# An antibody Fv against a bacterial (2Fe-2S)-binding protein

The target is a bacterial (2Fe-2S)-binding protein, or one domain of it. Its site consists mostly of loops and combines acidic side chains with a tryptophan, leucines and histidines.

Target sequence: MTFQRACSLAEVPTDEALGVNIGAYGVAVARDGDEVFAIQDLCSHAAVALSEGEVADCTVECWLHGSRFDLRTGKPTGLPATEPVATFPVEVRDTPDGPDVYVDTTTTLNGVTPS

Starting Fv: VH: EVQLVQSGAEVKKPGASVKVSCKASGYTFTSRPMYWVRQAPGQGLEWIGEIRIKRRITNFNEKFKSRATLTVDTSTSTAYLELSSLRSEDTAVYYCARPPKDIYWGQGTLVTVSS VL: DIQMTQSPSSLSASVGDRVTITCKASQNIDDLLAWFQQKPGKAPKGLIYSAALLESGVPSRFSGSGSGTDFTLTISSLQPEDFATYYCQQYTVDSSTFGQGTKVEIK

Co-folded model of the target and the binder:
């Protein structure tokens, strides 16, 4: 288990995701209210970044297919995508300059192999 | 409500350039690519290219690659197509479009190239 | 470069007819295919995305099917407002191509 600093919490938009590189993986960092999520940035259906899409209702949208992925589970909420994306452990750590987001890409919450 | 509003009709001479604007509203401008498509009188639809706005990535139909430039101004949510070295066969209605899902088209801009 | 070949280029039909339009891609495009309707003097209107999924507000008489290289748009019972030109479009990563169109005319 290896948490690395992804970004400050303030950098994470409310209607988009923030794309960051952590180790070997692109990671989309997103929020829904006070909850923060980290998922695989690469869409499971096509080679596009989920951080380029809209975030709403605890989902992120793949702009190419219009599929949305649940931020908690990584599962698509409907067609056309059928395969989930990896979800990663997240910690929000307080600092004197405000909270930071940490992500562990060495494990997944949903057992999906990251790509 | 999503709207794509284009600049007005243009009349140009062969060899000139034209710049068509497309102002987007009602959605997060950077979360979707913008397509440019044209239709010559009595002809079908022809894809010119796209801009993926967040990363400024452009892709073009090879036919237009040497003459077309796609840009955006994110402060005004406006996309631009510039087409140079105009010929009479460039006479067409030019459209901006937000591609699938939830497809929207601009109203079209007639560009007439005549001597 | 991915070519899209639409068939037929035109057809005549009566209200109530079942209309079928096909689109063939020169290589596999998975389900990355859209269908559009265009009436004279108007911008195109999206009907179908991802080969088979209806855009919002599109009547259920429109349906799409297919994957890979062969795709079909079906209008189950043609209505007076459906006389138009129909286009398919592939929209894979990095490129897009339209079919040449199919004009649906009143018989």
């Amino acid at each position: 288990m290896t948490f690395q600093r992804a970004c400050s919490l303030a950098e994470v938009p409310t209607d988009e995701a923030l794309g960051v590189n952590i180790g070997a993986y692109g990671v989309a960092v997103a929020r829904d209210g006070d909850e923060v999520f980290a998922i695989q940035d690469l869409c499971s259906h096509a080679a596009v970044a989920l951080s380029e899409g809209e975030v709403a209702d605890c989902t992120v949208e793949c702009w190419l297919h219009g599929s949305r992925f649940d931020l908690r589970t990584g599962k698509p909420t409907g067609l056309p995508a059928t395969e989930p994306v990896a979800t990663f452990p997240v910690e929000v750590r307080d600092t004197p300059d405000g909270p930071d987001v940490y992500v562990d890409t060495t494990t997944t919450l949903n057992g999906v192999t990251p790509s | 409500e999503v709207q794509l509003v284009q600049s007005g009709a243009e009349v140009k001479k062969p060899g000139a350039s034209v710049k068509v604007s497309c102002k987007a509203s009602g959605y997060t401008f950077t979360s979707r690519p913008m397509y440019w498509v044209r239709q010559a009188p009595g002809q079908g639809l022809e894809w010119i290219g796209e801009i993926r706005i967040k990363r400024r990535i452009t892709n073009f139909n090879e036919k237009f690659k040497s003459r077309a430039t796609l840009t955006v101004d994110t402060s005004t949510s406006t996309a631009y197509l510039e087409l140079s070295s105009l010929r009479s066969e460039d006479t067409a209605v030019y459209y901006c479009a937000r591609p699938p899902k939830d497809i929207y088209w601009g109203q079209g801009t007639l560009v007439t190239v005549s001597s | 470069d991915i070519q899209m070949t639409q068939s037929p280029s035109s057809l005549s039909a009566s209200v109530g007819d079942r209309v079928t339009i096909t689109c063939k891609a020169s290589q596999n495009i998975d389900d990355l295919l859209a269908w559009f309707q265009q009436k004279p003097g108007k911008a195109p209107k999206g009907l179908i995305y991802s080969a088979a999924l209806l855009e919002s507000g599109v009547p259920s008489r429109f349906s799409g099917s297919g994957s890979g290289t062969d795709f079909t748009l079906t209008i189950s019972s043609l209505q007076p407002e459906d006389f138009a030109t129909y286009y398919c479009q592939q929209y894979t990563v990095d490129s897009s191509t339209f079919g040449q169109g199919t004009k649906v005319e009143i018989k």

Binder residues carry H: (heavy chain) or L: (light chain), target residues have no prefix, and numbering is sequential along each chain. All structures and binding outcomes were computed, not measured. Each trial edited the best design so far, called the reference, which changed only where stated.

## Contacts around E52, W63 and L64

Trial 1 made H:P33S/H:R55M. The proline, in CDR-H1, had rested on W63, and the arginine, in CDR-H2, had formed a salt bridge with E52. Predicted binding was unchanged. Serine still met W63, methionine lay against E52, and L:V93 gained contact with V48. The salt bridge therefore appeared dispensable.

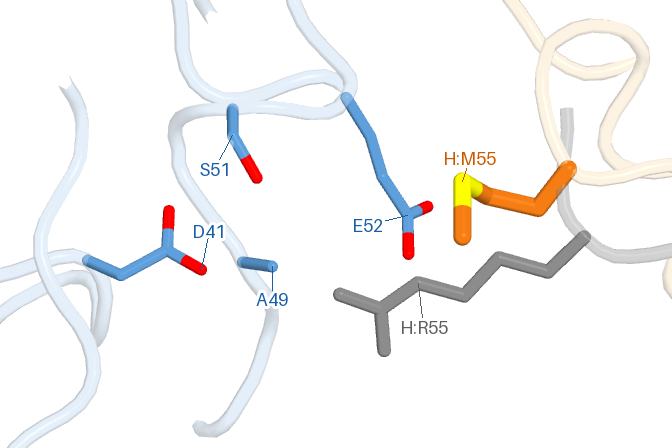
H:R55M near A49, S51 and E52, with the old side chain gray, the new one orange and target residues blue. Only one of the repeated predictions is pictured each time, with dashes for its possible hydrogen bonds; some don't hold up in repeat predictions, and the text doesn't count them.

Trial 2 combined H:S31T/L:V93P. The serine had only grazed E52, G53, E54 and W63, as had the CDR-L3 valine V48 and L64. Predicted binding improved, and this became the reference. Threonine settled against E16, G53 and E54, and proline against V48 and L64. An added methyl group and a stiffer loop may each have firmed up a loose contact.

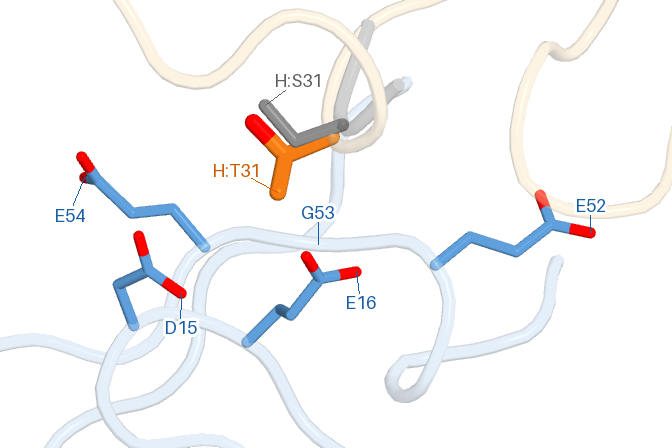
H:S31T beside D15, E16 and E52 to E54.

## The light-chain loops and their heavy-chain partners

Trial 3 introduced L:D31V/L:P93W. The CDR-L1 aspartate had hydrogen-bonded to H45, and the proline had covered V48 and L64. The variant ranked lower. Valine could not make that bond, and tryptophan lay on A47 instead. L:S50 gained a bond to the H65 backbone, but both it and L:L53 left P80, suggesting that the light chain had shifted.

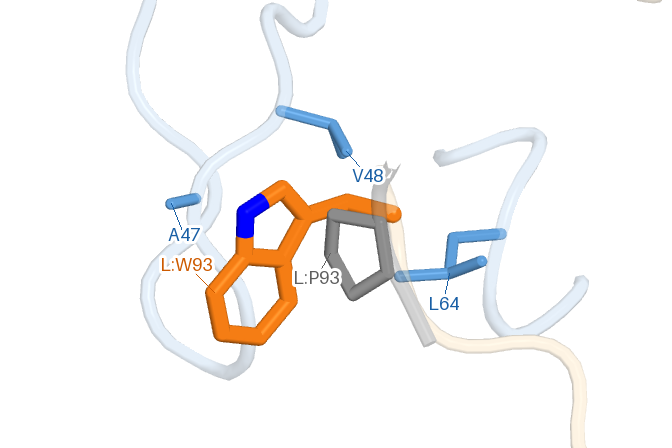
L:P93W with A47, V48 and L64.

Trial 4, L:D31P/L:L53E, replaced the same aspartate and a CDR-L2 leucine that lay on L79 and P80. The predicted effect was negative. Proline touched H45 without a hydrogen bond, and glutamate found no stable partner, plausibly because a charge suits that nonpolar patch poorly. L:S50 also lost P80, and L:P93 lost V48.

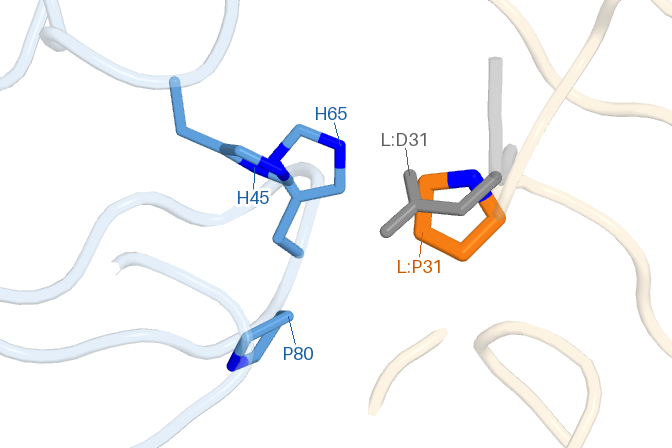
L:D31P near H45, H65 and P80.

In trial 5, H:T31I/L:P93A altered the threonine against E16, G53 and E54 and the proline against V48 and L64. Predicted binding was reduced. Isoleucine kept the threonine's partners, but alanine only skimmed the target, and H:R52 lost its salt bridge with E52. Looser CDR-L3 packing or the missing hydroxyl could have been responsible.

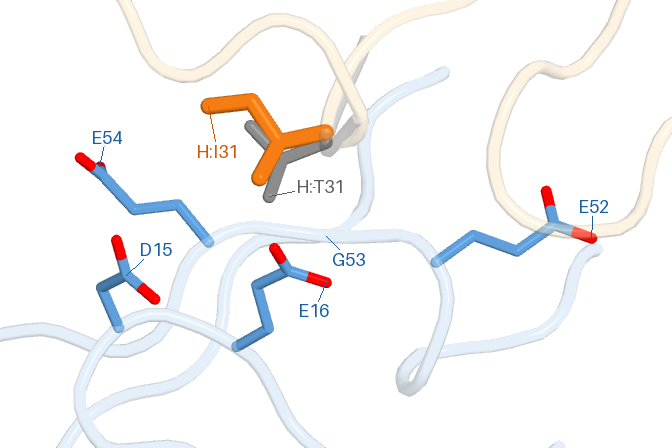
H:T31I beside D15, E16 and E52 to E54.

Trial 6 tested H:R55P/L:S50R, changing the arginine paired with E52 and a CDR-L2 serine on P80. This was predicted to bind worse. Proline still touched E52 and the new arginine reached H65 and P80, but L:L53 lost L79 and L:P93 lost V48. Since trial 1 had tolerated losing the salt bridge, backbone strain or light-chain crowding seemed likelier causes.

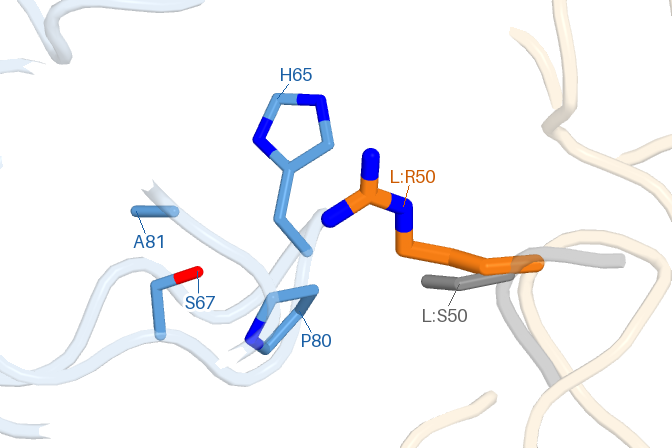
L:S50R among H65, S67, P80 and A81.

## The W63 to H65 ridge

Trial 7 made H:P33D/L:L32Y, where proline had met W63 and the CDR-L1 leucine had met L64 and H65. The predicted loss was large. No reliable binding geometry emerged, so contacts could not explain it. A charge beside the tryptophan or an oversized ring beside L64 might have disrupted the fit.

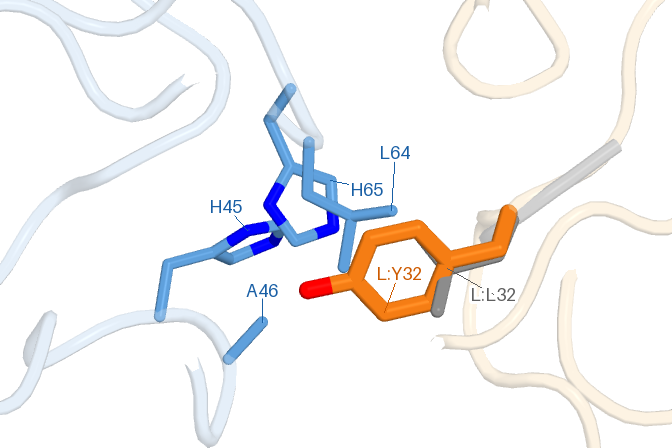
L:L32Y, laid onto the earlier design's pose, near H45, A46, L64 and H65.

Trial 8, H:R55S/H:I57L, changed two CDR-H2 residues facing E52, one through a salt bridge and one only faintly. It ranked about the same. Serine barely reached E52, leucine made no lasting contact, and even the H:R52 salt bridge disappeared. Charge pairing with E52 seemed to matter little here.

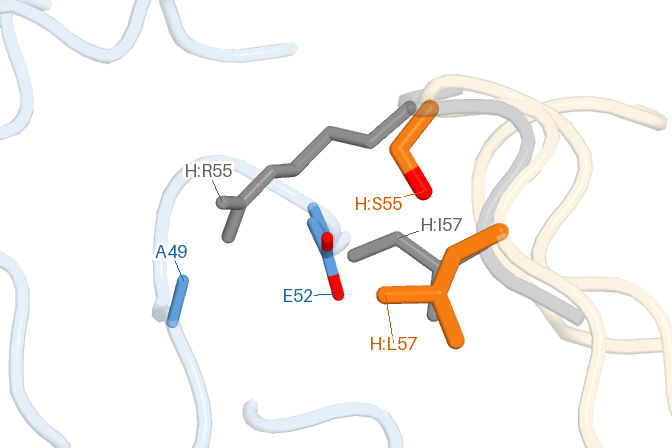
H:R55S/H:I57L near A49 and E52.

Trial 9 applied H:P33K/L:Y91L to the proline on W63 and a CDR-L3 tyrosine on L64. The variant ranked far lower and could not be placed on the target with confidence. Burying a long, charged side chain or removing the aromatic cover from L64 could each have been costly.

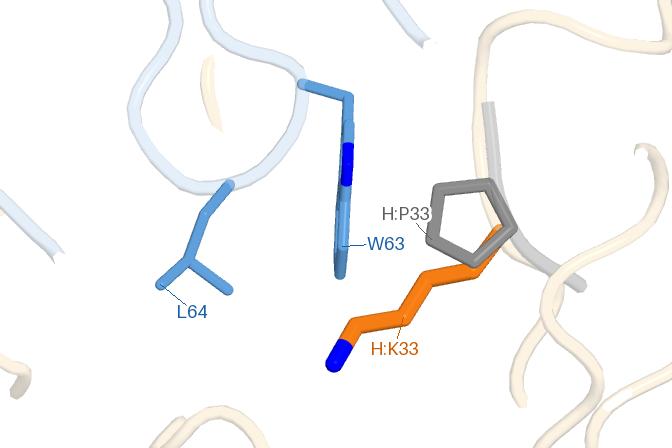
H:P33K beside W63 and L64.

Trial 10, L:L32D/L:L53T, exchanged the leucines that contacted L64 and H65, and L79 and P80, respectively. Predicted binding fell. Aspartate hydrogen-bonded to H65, but threonine held no steady contact and L:S50 slipped off P80. The new bond apparently did not repay the lost hydrophobic packing.

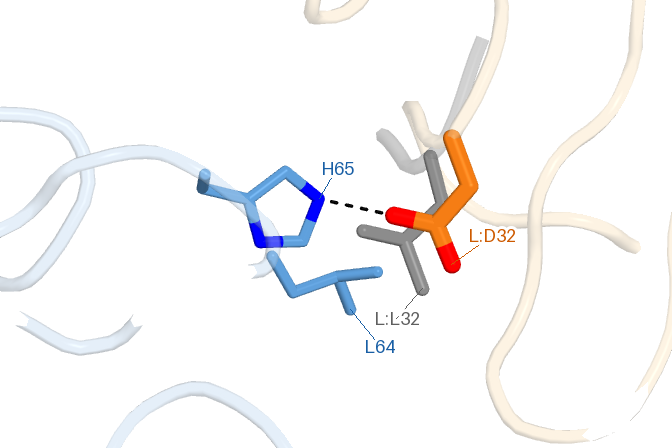
L:L32D beside L64 and H65.

## The acidic flank and CDR-H1

Trial 11 made H:T28I/H:P100V. The CDR-H1 threonine had hydrogen-bonded to D15, while the CDR-H3 proline had just brushed W63 and L64. The result was a predicted gain, and both edits entered the reference. Isoleucine spread across D15, E16 and E54, and valine rested on H65. Broader packing at either position may have helped, since even acidic side chains offer methylene groups to pack against.

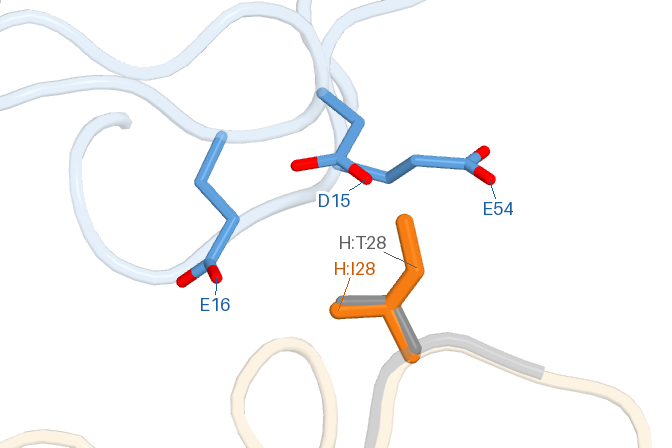
H:T28I with D15, E16 and E54.

Trial 12, H:I28D/H:T30I, replaced that isoleucine and a threonine hydrogen-bonded to E16. It was predicted to bind worse. Aspartate sat close to the like charges of D15 and E16, the new isoleucine touched E16 without bonding, and H:T31 lost E16. Repulsion and the missing hydrogen bond were both plausible causes.

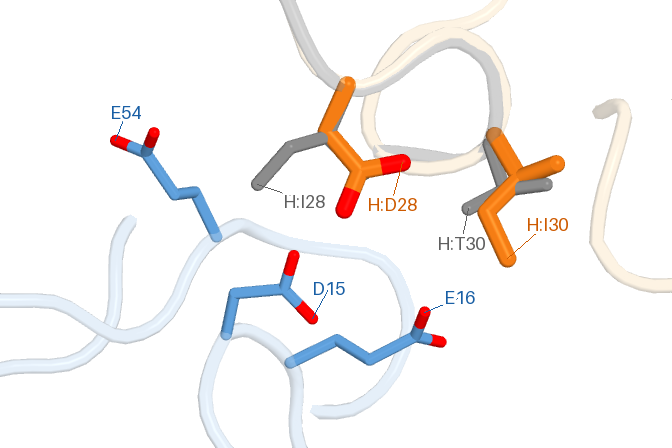
H:I28D/H:T30I facing D15, E16 and E54.

Trial 13 introduced H:R32L/L:L53G. The arginine had paired with E61 and leaned on W63, and the leucine had covered L79 and P80. Predicted binding was greatly reduced, with no dependable model of the complex. Trials 4 and 10 had lost the L:L53 contacts at smaller cost, which pointed toward the arginine without isolating it.

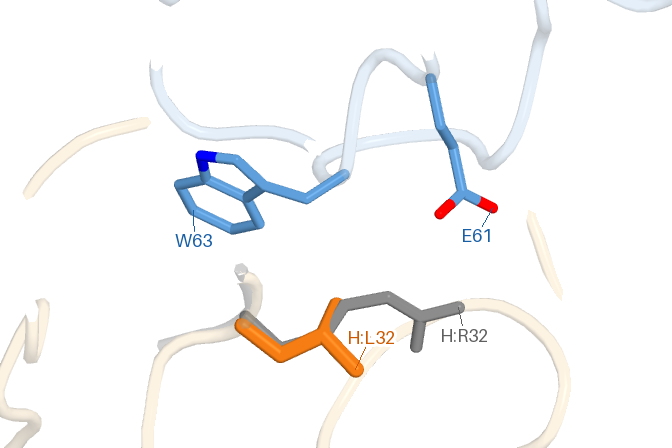
H:R32L near E61 and W63.

## CDR-H2 and the rim of the site

Trial 14 combined H:R55L/L:E55Q, changing the arginine paired with E52 and a CDR-L2 glutamate with no regular target contact. The variant ranked higher and became the reference. Leucine packed against E52, glutamine remained out of contact, and H:R32 lost its packing on W63. The contacts did not explain the gain. Leucine may have fitted better, or removing a negative charge may have suited the acidic target.

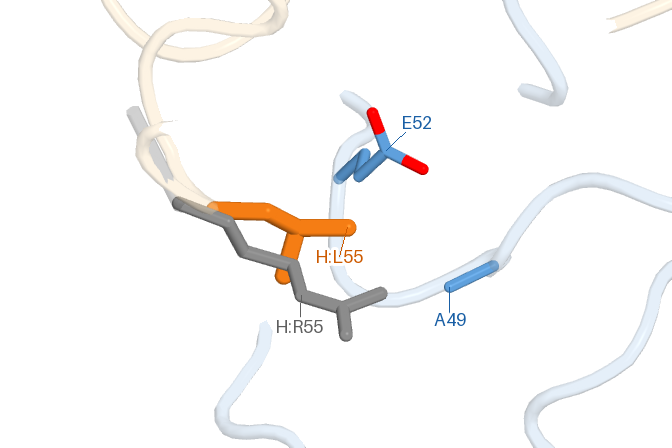
H:R55L beside A49 and E52.

Trial 15 made H:I28T/H:R52S. The isoleucine had lain on D15 and E16, and the arginine had bridged to E52 while packing on W63. The predicted effect was strongly negative. Threonine regained its bond to D15, whereas serine hardly touched E52 and left W63. Earlier references had carried H:T28, so the arginine was the likelier cause. Given trial 8, its W63 contact may have mattered more than its salt bridge.

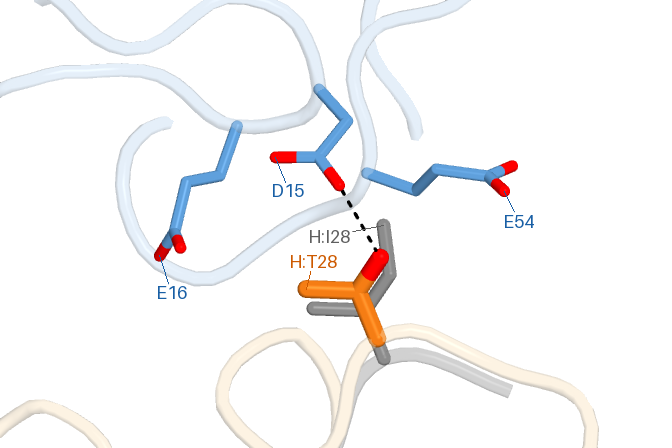
H:I28T with D15, E16 and E54.

Trial 16, L:L32S/L:P93G, shrank two residues that packed on L64. Predicted binding was reduced. Serine hydrogen-bonded to H65, and glycine only grazed W63 and L64. As in trial 10, a polar bond seemed a poor substitute for enclosing L64, and glycine may also have loosened CDR-L3.

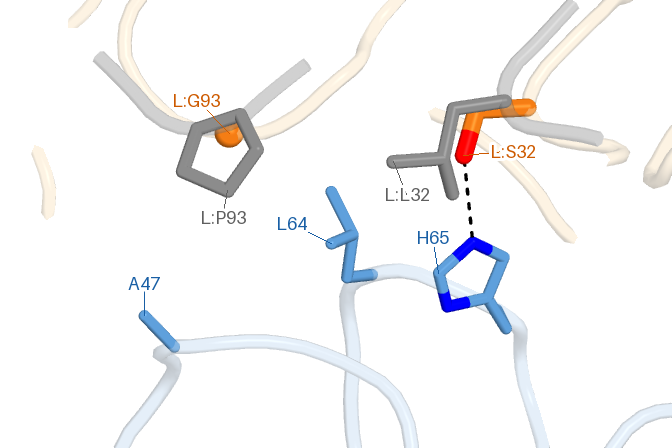
L:L32S/L:P93G around A47, L64 and H65.

Trial 17 tested H:P33D/L:Y49S, replacing the proline on W63 and a framework tyrosine that lightly touched H65. The design ranked far lower. Aspartate still met W63, while serine had no steady partner. H:I28 traded E16 for E54, H:V100 gained H65 and L:P93 gained V48, changes that hardly explained so large a loss. Every variant with a charge at H:33 had fared much worse, unlike the serine variant, suggesting a penalty for burying charge, although each carried a second edit.

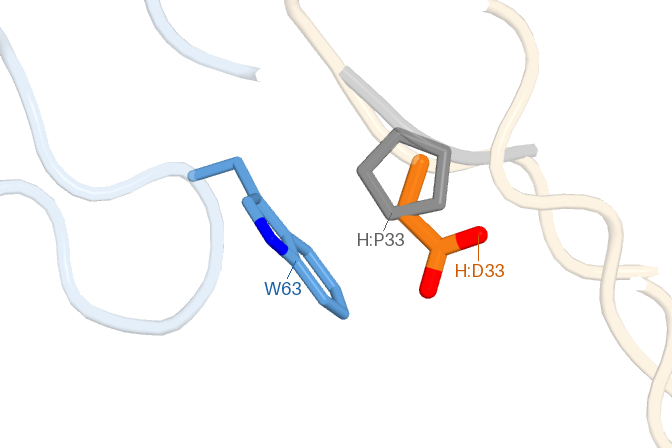
H:P33D against W63.

## What the target asks of a binder

The best design came from trial 14 and carried H:T28I/H:S31T/H:R55L/H:P100V/L:E55Q/L:V93P. It ranked far above the starting Fv, with a moderately confident predicted interface.

Final Fv: VH: EVQLVQSGAEVKKPGASVKVSCKASGYIFTTRPMYWVRQAPGQGLEWIGEIRIKLRITNFNEKFKSRATLTVDTSTSTAYLELSSLRSEDTAVYYCARPVKDIYWGQGTLVTVSS VL: DIQMTQSPSSLSASVGDRVTITCKASQNIDDLLAWFQQKPGKAPKGLIYSAALLQSGVPSRFSGSGSGTDFTLTISSLQPEDFATYYCQQYTPDSSTFGQGTKVEIK

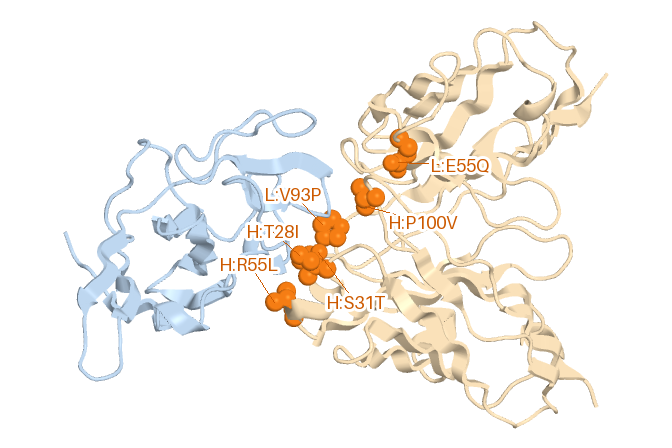
The final complex, with the target pale blue, the binder pale orange and side chains that differ from the start as orange spheres.

Because edits came in pairs, preferences at single positions remain inferences. The predictions favor close, largely nonpolar packing around W63 and L64, supplied by H:P33, H:V100, L:L32, L:Y91 and L:P93. They also favor a leucine at L:53 over L79 and P80, with a small residue at L:50.

On the acidic flank, they favor keeping H:R32 toward E61, H:R52 between E52 and W63, and the threonines H:T30 and H:T31 near E16. H:K54, never edited, paired with E16 and bonded to the A17 and S51 backbone. Not every acidic residue needed a charged partner, as the best design placed aliphatic side chains at H:28 and H:55.

The predictions argue against charge at H:33, an acid facing D15 and E16, polar replacements for L:L32 or L:L53, and either shrinking or greatly enlarging L:P93.